Biochemist: What is the target, and where does the binder sit?

Structural biologist: It is 3-dehydroquinate dehydratase, an enzyme of the shikimate pathway. An antibody Fv is modelled against a patch of helices and adjoining loops. Every structure and binding effect here is computed, not measured.

Biochemist: The target sequence is: MSFDQRKVEINKQMILMPINTGVSEKDILKQAEEKKLQPEMMEWRIDYFKDVVLMNRLLEVTGKVKNVMGTIPILITFRSQKFGGKTELDSEDAYLNLVKIVIDFKLGYAVDIEQGHVSDRVKGLIKDAKSKEVQVVLF

The starting antibody is: VH: QVQLVQSGAEVKKPGASVKVSCKAFGYTFLIYAIHWVRQAPGQGLEWVGWIQPYLGQTNYAQKFQGRVTMTRDTSISTAYMELSRLRSDDTAVYYCARSRSLMPGLAIWGQGTMVTVSS VL: DIQMTQSPSSVSASVGDRVTIACRASESISSYLNWYQQRPGKAPQLLIYAASNLESGVPSRFSGSGSGTDFTLTINSLQPEDFATYYCQQDYDTPYTFGGGTKLEIK

This is the structural model for those sequences.
Amino acid sequence: MSFDQRKVEINKQMILMPINTGVSEKDILKQAEEKKLQPEMMEWRIDYFKDVVLMNRLLEVTGKVKNVMGTIPILITFRSQKFGGKTELDSEDAYLNLVKIVIDFKLGYAVDIEQGHVSDRVKGLIKDAKSKEVQVVLF
Amino acid sequence: QVQLVQSGAEVKKPGASVKVSCKAFGYTFLIYAIHWVRQAPGQGLEWVGWIQPYLGQTNYAQKFQGRVTMTRDTSISTAYMELSRLRSDDTAVYYCARSRSLMPGLAIWGQGTMVTVSS
Amino acid sequence: DIQMTQSPSSVSASVGDRVTIACRASESISSYLNWYQQRPGKAPQLLIYAASNLESGVPSRFSGSGSGTDFTLTINSLQPEDFATYYCQQDYDTPYTFGGGTKLEIK
């Protein structure tokens, strides 16, 4: 189930952002066009994307989303099935590796990291995000 | 040059398992899913499944669920397909393949591995 | 599973002919349809991706059209090397099923 909006703290500033829950590339881009009219930031729930686990397709669609959004920053969120997400992953390791892709390729200005996973791996991802200047939203 | 090179032909008895390898050259192995497609003699193409090397995530056709396991070794850029509890109708050429670039479609194919299951 | 129905199963034609091969999906697959050529003893080769896009190195006499459930591969002015088996495949939703194939033979 998609959330209409989400309010998060980034750099000590509370930001209210619309949520993109597109399933197909076409739907994702349509929602990006609509939501860029709300100027501060957009959350993109990539767990709704039908091809999210196919890395080449994720990278391609991300490039197109960034082109639509221009300078408007994007929070990338994969919500795992454990927390009500829309794409089932084979393992916790797959979740953590997907978050690492978001960080290493700088897919967004910010990334959502779920704290309910192996603590050392989560701490490592937070450190990686900091070194890449990717903002972290903890869940 | 982008290339997929597969292990050699196998002859197996019913009930055994087979593990076919697919070594990737000339591209970033981690980015692209490796698909497995088989073709029984004189028959059409049948999709078996894929593995995404970075994630380790798999997707198997329901027909093979429970008998197929796809794995990879990222240190040697190699994907594997293991099919267990073999039967005579598993006799086929098994191909690995991946998409070209960021676009869909299986543009790069291995040479195929013949697996013969006979008593 | 999405079923892909190819027709005809075989066709006889002469060099220079125009041939049309059809592929129908059991439900809408948008434009997620690929065409492959397979010569005897060889791996398949991608011809068309996303219904209508010609793969690099494929001659312009090949073309694809369609969207939704009905798709067509057309070969204009057949050449001797075009006598092969052709497969469609959807990659809209797993399993990424293939059509049954169309064998194109010399008349």
């Amino acid at each position: 189930m998609s959330f209409d909006q989400r309010k998060v703290e980034i750099n000590k500033q509370m930001i209210l952002m619309p949520i993109n829950t597109g399933v197909s590339e076409k739907d994702i881009l349509k929602q990006a066009e609509e939501k860029k009219l709300q100027p501060e930031m957009m959350e993109w729930r990539i767990d709704y994307f039908k091809d999210v686990v196919l890395m080449n397709r994720l990278l391609e669609v991300t490039g197109k989303v960034k082109n639509v959004m221009g300078t408007i920053p994007i929070l990338i969120t994969f919500r795992s099935q454990k927390f009500g997400g829309k794409t089932e992953l084979d393992s916790e390791d797959a979740y953590l590796n997907l978050v690492k892709i978001v960080i290493d390729f700088k897919l967004g200005y910010a990334v959502d990291i779920e704290q309910g996973h192996v603590s050392d791996r989560v701490k490592g991802l937070i450190k990686d995000a900091k070194s890449k200047e990717v903002q972290v939203v903890l869940f | 040059q982008v290339q997929l090179v597969q292990s050699g032909a196998e002859v197996k008895k019913p009930g055994a398992s087979v593990k076919v390898s697919c070594k990737a050259f000339g591209y970033t192995f981690l980015i692209y899913a490796i698909h497995w497609v088989r073709q029984a003699p004189g028959q059409g193409l049948e999709w078996v499944g894929w593995i995404q090397p970075y994630l380790g995530q798999t997707n198997y056709a329901q027909k093979f669920q429970g008998r197929v396991t796809m794995t990879r070794d990222t240190s040697i850029s190699t994907a594997y397909m293991e099919l267990s509890r073999l039967r005579s109708d598993d006799t086929a050429v098994y191909y690995c393949a991946r998409s070209r670039s960021l676009m869909p479609g299986l543009a790069i194919w291995g040479q195929g591995t013949m697996v013969t299951v006979s008593s | 599973d999405i079923q892909m129905t190819q027709s005809p199963s075989s066709v006889s034609a002469s060099v220079g002919d125009r041939v049309t091969i059809a592929c129908r999906a059991s439900e809408s697959i948008s434009s997620y349809l690929n065409w492959y050529q397979q010569r005897p003893g060889k791996a398949p080769q991608l011809l068309i991706y996303a219904a209508s896009n010609l793969e690099s190195g494929v001659p312009s006499r090949f073309s694809g059209s369609g969207s939704g459930t009905d798709f067509t591969l057309t070969i204009n002015s057949l050449q001797p090397e075009d006598f092969a088996t052709y497969y469609c495949q959807q990659d809209y939703d797993t399993p990424y099923t293939f059509g049954g194939g169309t064998k194109l033979e010399i008349k």

Numbering runs sequentially along each chain. Antibody residues are marked heavy or light; the rest are the target's. What do heavy I31Y and S99Y do?

Structural biologist: Heavy Ile31 rests against Met55, and heavy Ser99 hydrogen-bonds to Asn56. The mutant is predicted to bind more weakly. No reliable pose emerges; the larger rings may crowd the interface.

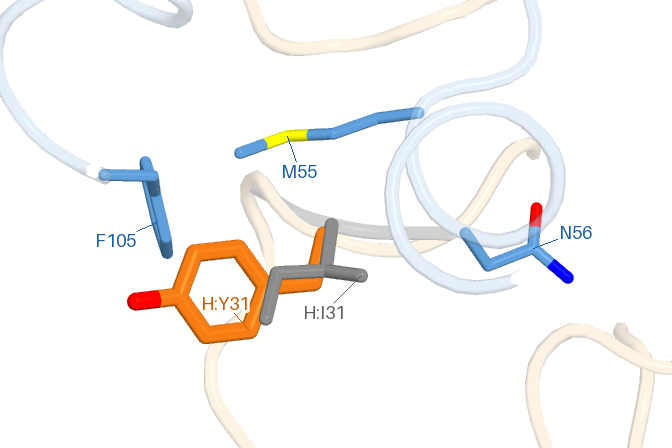
Heavy I31Y is overlaid on the earlier pose near Met55, Asn56 and Phe105, with the old side chain gray, the new orange and target residues blue. Each close-up shows one of several predicted models, with close polar atoms joined by dashes; the text counts only contacts that most of the models share.

Biochemist: And heavy I31S with light Y32I?

Structural biologist: Heavy Ile31 meets Met55, while light Tyr32 grazes Arg57. This pair is predicted to be deleterious. Its placement is uncertain, though serine plausibly covers methionine less well.

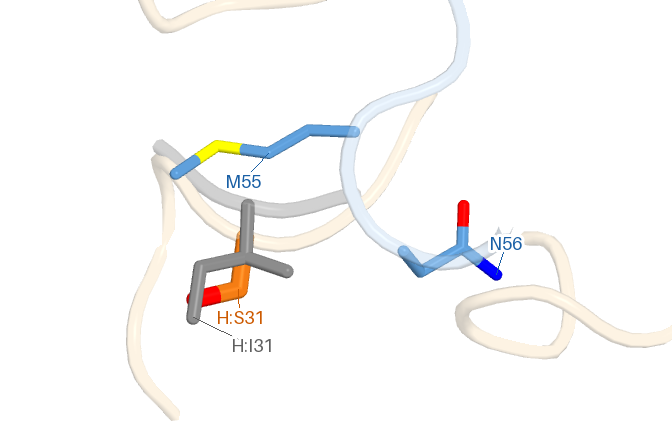
Heavy I31S is overlaid on the earlier pose beside Met55 and Asn56.

Biochemist: What about heavy M103T and P104N?

Structural biologist: Heavy Met103 only brushes Glu60, and heavy Pro104 Arg57. The swaps are predicted to boost binding greatly, and both enter the running best. The new side chains make only glancing contacts. Heavy Leu102 gains a backbone hydrogen bond to Arg57, although it and heavy Ser99 lose contacts with Asn56, and light Asp91 loses its Arg57 salt bridge. Removing proline may let heavy CDR3 settle differently, but the contacts alone don't explain the gain.

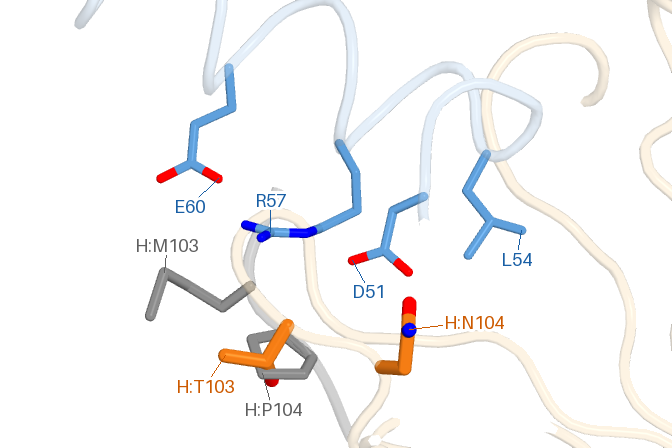
Heavy M103T and P104N appear with Asp51, Leu54, Arg57 and Glu60.

Biochemist: How do heavy L55Y and light Y92N fare?

Structural biologist: Heavy Leu55 nestles against Val53, Asn97 and Leu98; light Tyr92 holds Lys50 through packing and a backbone hydrogen bond. By the model, this mutant is far less likely to bind. It has no dependable pose, and either contact patch could be disrupted.

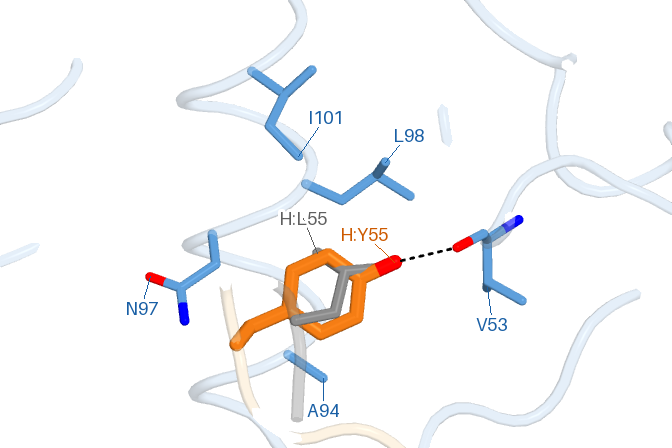
Heavy L55Y is shown among Val53, Asn97, Leu98 and Ile101.

Biochemist: And heavy W50I with Q57K?

Structural biologist: Heavy Trp50 covers Val53 and Leu54. Heavy Gln57 touches Val53 and Leu89 and hydrogen-bonds to Asp90 and the Glu88 backbone. Predicted binding is much weaker, with no trustworthy pose. Losing the broad ring or those hydrogen bonds could be responsible.

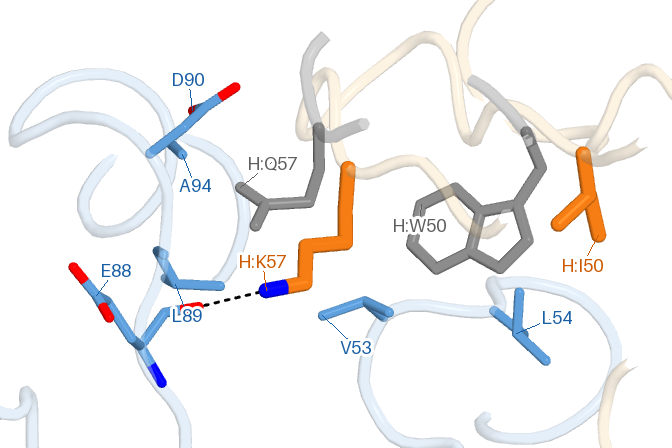
Heavy W50I and Q57K appear with Val53, Leu54, Glu88 and Asp90.

Biochemist: What about heavy Y32R and N104R?

Structural biologist: Heavy Tyr32 leans on Asn56, and heavy Asn104 skims Asp51, Leu54 and Arg57. The pair is predicted to diminish binding sharply. The pose is unresolved; added positive charge near Lys50 and Arg57 may be unwelcome.

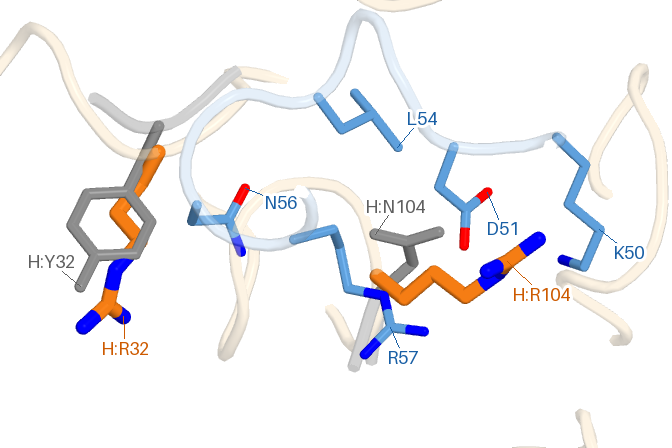
Heavy Y32R and N104R are overlaid on the earlier pose near Lys50, Asp51, Asn56 and Arg57.

Biochemist: What happens with heavy L55D and L102D?

Structural biologist: Heavy Leu55 contacts Val53, Asn97 and Leu98; heavy Leu102 touches Glu60 and bonds through its backbone to Arg57. This mutant is predicted to bind much more tightly and becomes the running best. Heavy Asp55 keeps only Asn97, and heavy Asp102 keeps the backbone bond. New hydrogen bonds join heavy Gln52 to the Met55 backbone and heavy Tyr54 to Asp104, while some packing is lost. Negative charge near Arg57 may help, but neither swap is isolated.

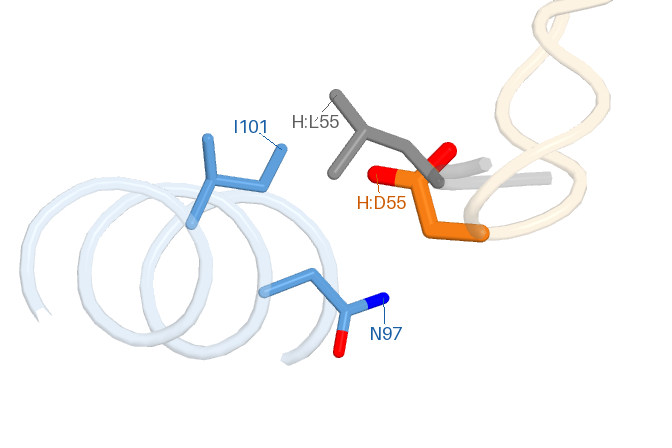
Heavy L55D appears near Asn97 and Ile101, with the old binder overlaid on the new pose.

Biochemist: And heavy S101G with light Y32F?

Structural biologist: The heavy Ser101 backbone hydrogen-bonds to Asn56, and light Tyr32 now lies against Lys50. These swaps are predicted to be strongly deleterious. The pose shifts, neither new residue keeps a steady contact, and Lys50 loses its hydrogen bond to light Tyr92 and salt bridge to light Asp93. Glycine may loosen the loop.

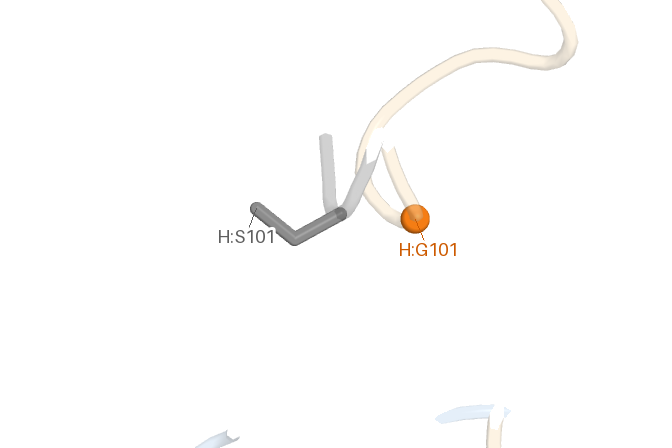
Heavy S101G is shown with the old binder overlaid on the new pose and no target residue close enough to draw.

Biochemist: What do heavy Q52F and Y54V do?

Structural biologist: Heavy Gln52 bonds to the Met55 backbone; heavy Tyr54 spans Met55, Ile101 and Phe105 and bonds to Asp104. The model makes binding far less likely and finds no convincing pose. Neither replacement side chain can hydrogen-bond, which may matter.

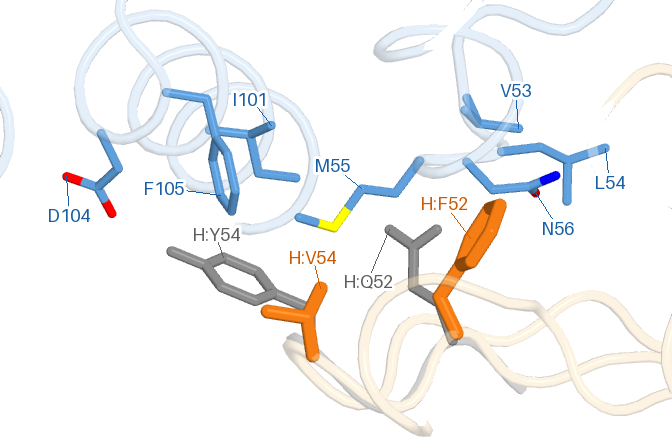
Heavy Q52F and Y54V are overlaid on the earlier pose near Met55, Ile101, Asp104 and Phe105.

Biochemist: How about heavy I31F and R100H?

Structural biologist: Heavy Ile31 contacts Met55 and Leu59 and shares a backbone hydrogen bond with Asn56, which heavy Arg100 grazes. Much weaker binding is predicted. The phenylalanine keeps those contacts and adds Phe105, and the histidine still grazes Asn56. However, heavy Ser101 loses its bond to Asn56, and light Tyr92 and Asp93 lose theirs to Lys50, perhaps outweighing the extra packing.

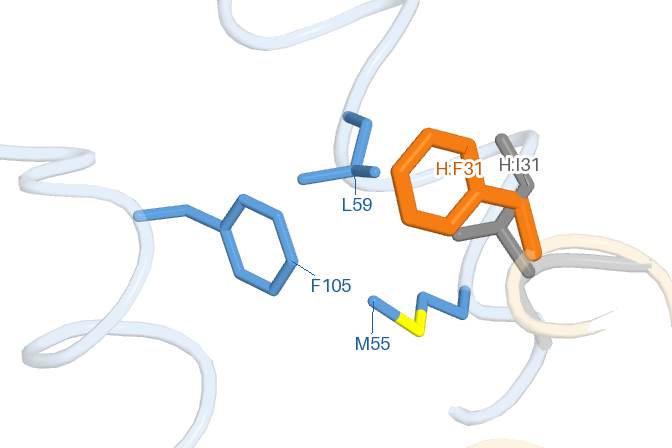
Heavy I31F is shown with Met55, Leu59 and Phe105.

Biochemist: And heavy Y32P with light Y92L?

Structural biologist: Those tyrosines rest on Asn56 and Lys50, respectively. Replacing them is predicted to diminish binding greatly. With no reliable pose, lost aromatic packing or a loop distorted by proline are only guesses.

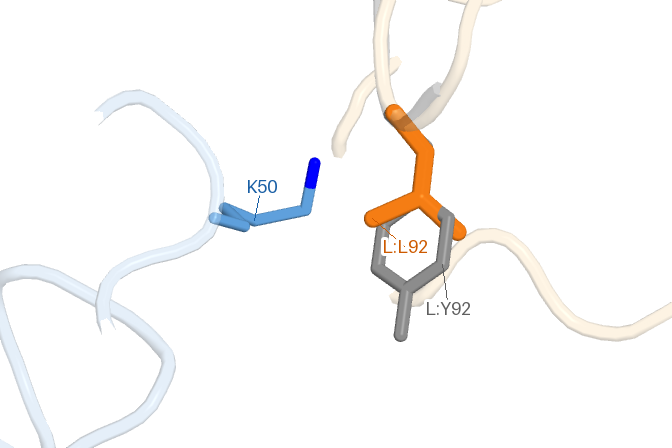
Light Y92L is overlaid on the earlier pose beside Lys50.

Biochemist: What about heavy S101N and light D91Y?

Structural biologist: Heavy Ser101 has its backbone bond to Asn56, and light Asp91 just reaches Lys50. The mutant is predicted to bind far more weakly. The asparagine merely brushes Asn56 and Glu60, and the tyrosine finds no stable contact. Extra bulk may displace the loops.

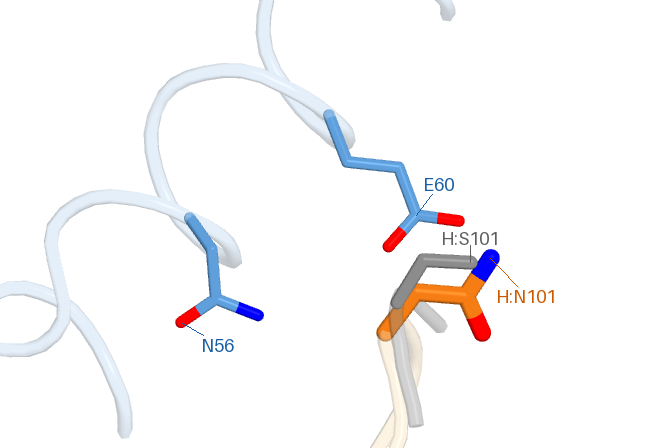
Heavy S101N appears with Asn56 and Glu60.

Biochemist: How do heavy N104Y and light Y92R fare?

Structural biologist: Heavy Asn104 now hydrogen-bonds to Asp51, and light Tyr92 holds Lys50. By the model, binding becomes much less likely, and the placement is unclear. Tyrosine may not fit beside Asp51, and arginine could repel Lys50.

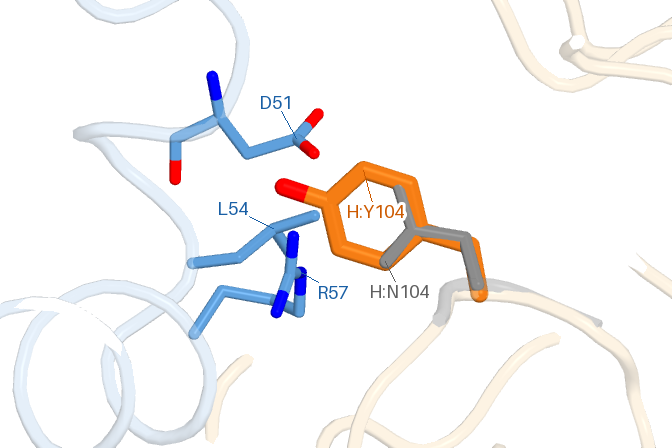
Heavy N104Y is overlaid on the earlier pose near Asp51, Leu54 and Arg57.

Biochemist: And heavy D55L with Q57I?

Structural biologist: Heavy Asp55 touches Asn97, and heavy Gln57 now rests on Ala94. The pair is predicted to be beneficial and joins the running best. The restored leucine meets Val53, Asn97, Leu98 and Ile101; the isoleucine meets Val53, Asp90 and Ala94. Heavy Arg100 gains a backbone bond to Asn56, while heavy Gln52 and Tyr54 lose their hydrogen bonds. Covering this largely nonpolar patch probably compensates.

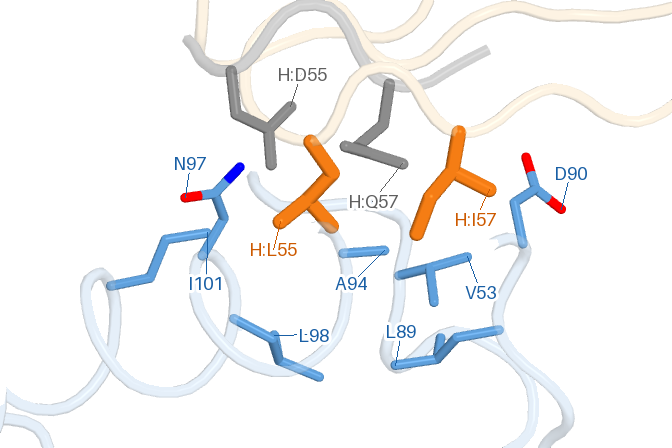
Heavy D55L and Q57I appear with Val53, Asp90, Ala94, Asn97, Leu98 and Ile101.

Biochemist: Which design is best overall?

Structural biologist: That one, carrying heavy Q57I, L102D, M103T and P104N. Its interface is modelled with confidence, and it is predicted to bind far more tightly than the start.

Its sequence is: VH: QVQLVQSGAEVKKPGASVKVSCKAFGYTFLIYAIHWVRQAPGQGLEWVGWIQPYLGITNYAQKFQGRVTMTRDTSISTAYMELSRLRSDDTAVYYCARSRSDTNGLAIWGQGTMVTVSS VL: DIQMTQSPSSVSASVGDRVTIACRASESISSYLNWYQQRPGKAPQLLIYAASNLESGVPSRFSGSGSGTDFTLTINSLQPEDFATYYCQQDYDTPYTFGGGTKLEIK

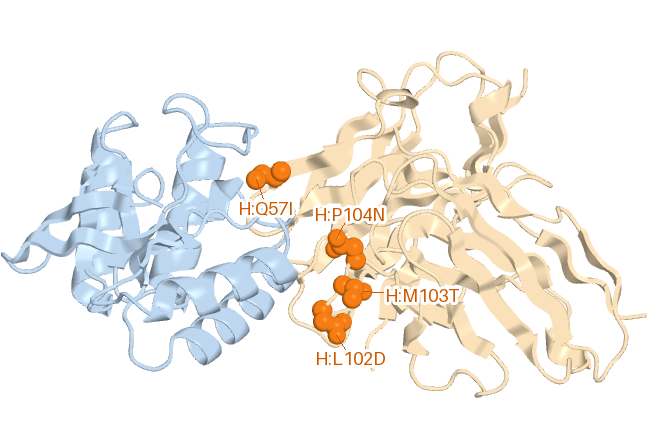
The final complex shows the target in pale blue, the binder in pale orange and side chains differing from the start as orange spheres.

Biochemist: What does this target want from a binder?

Structural biologist: The swaps all come in pairs, so individual preferences are inferences. The predictions favor aromatics at heavy 50 and 54 and branched nonpolar side chains at heavy 55 and 57, covering Val53 through Met55 and the helix bearing Ile101, though aspartate is tolerated at heavy 55. They favor keeping heavy Ile31 and Tyr32 around Asn56, and light Tyr92 at Lys50.

In heavy CDR3, they favor backbone hydrogen bonds from positions 100 to 102 to Asn56 and Arg57, with small polar side chains at 101 to 104, even though heavy Asp102 sits near the like-charged Glu60. They disfavor mutants that remove interface aromatics, replace heavy Ile31 or Ser101, put bulk at heavy 104, or add positive charge near Lys50 and Arg57.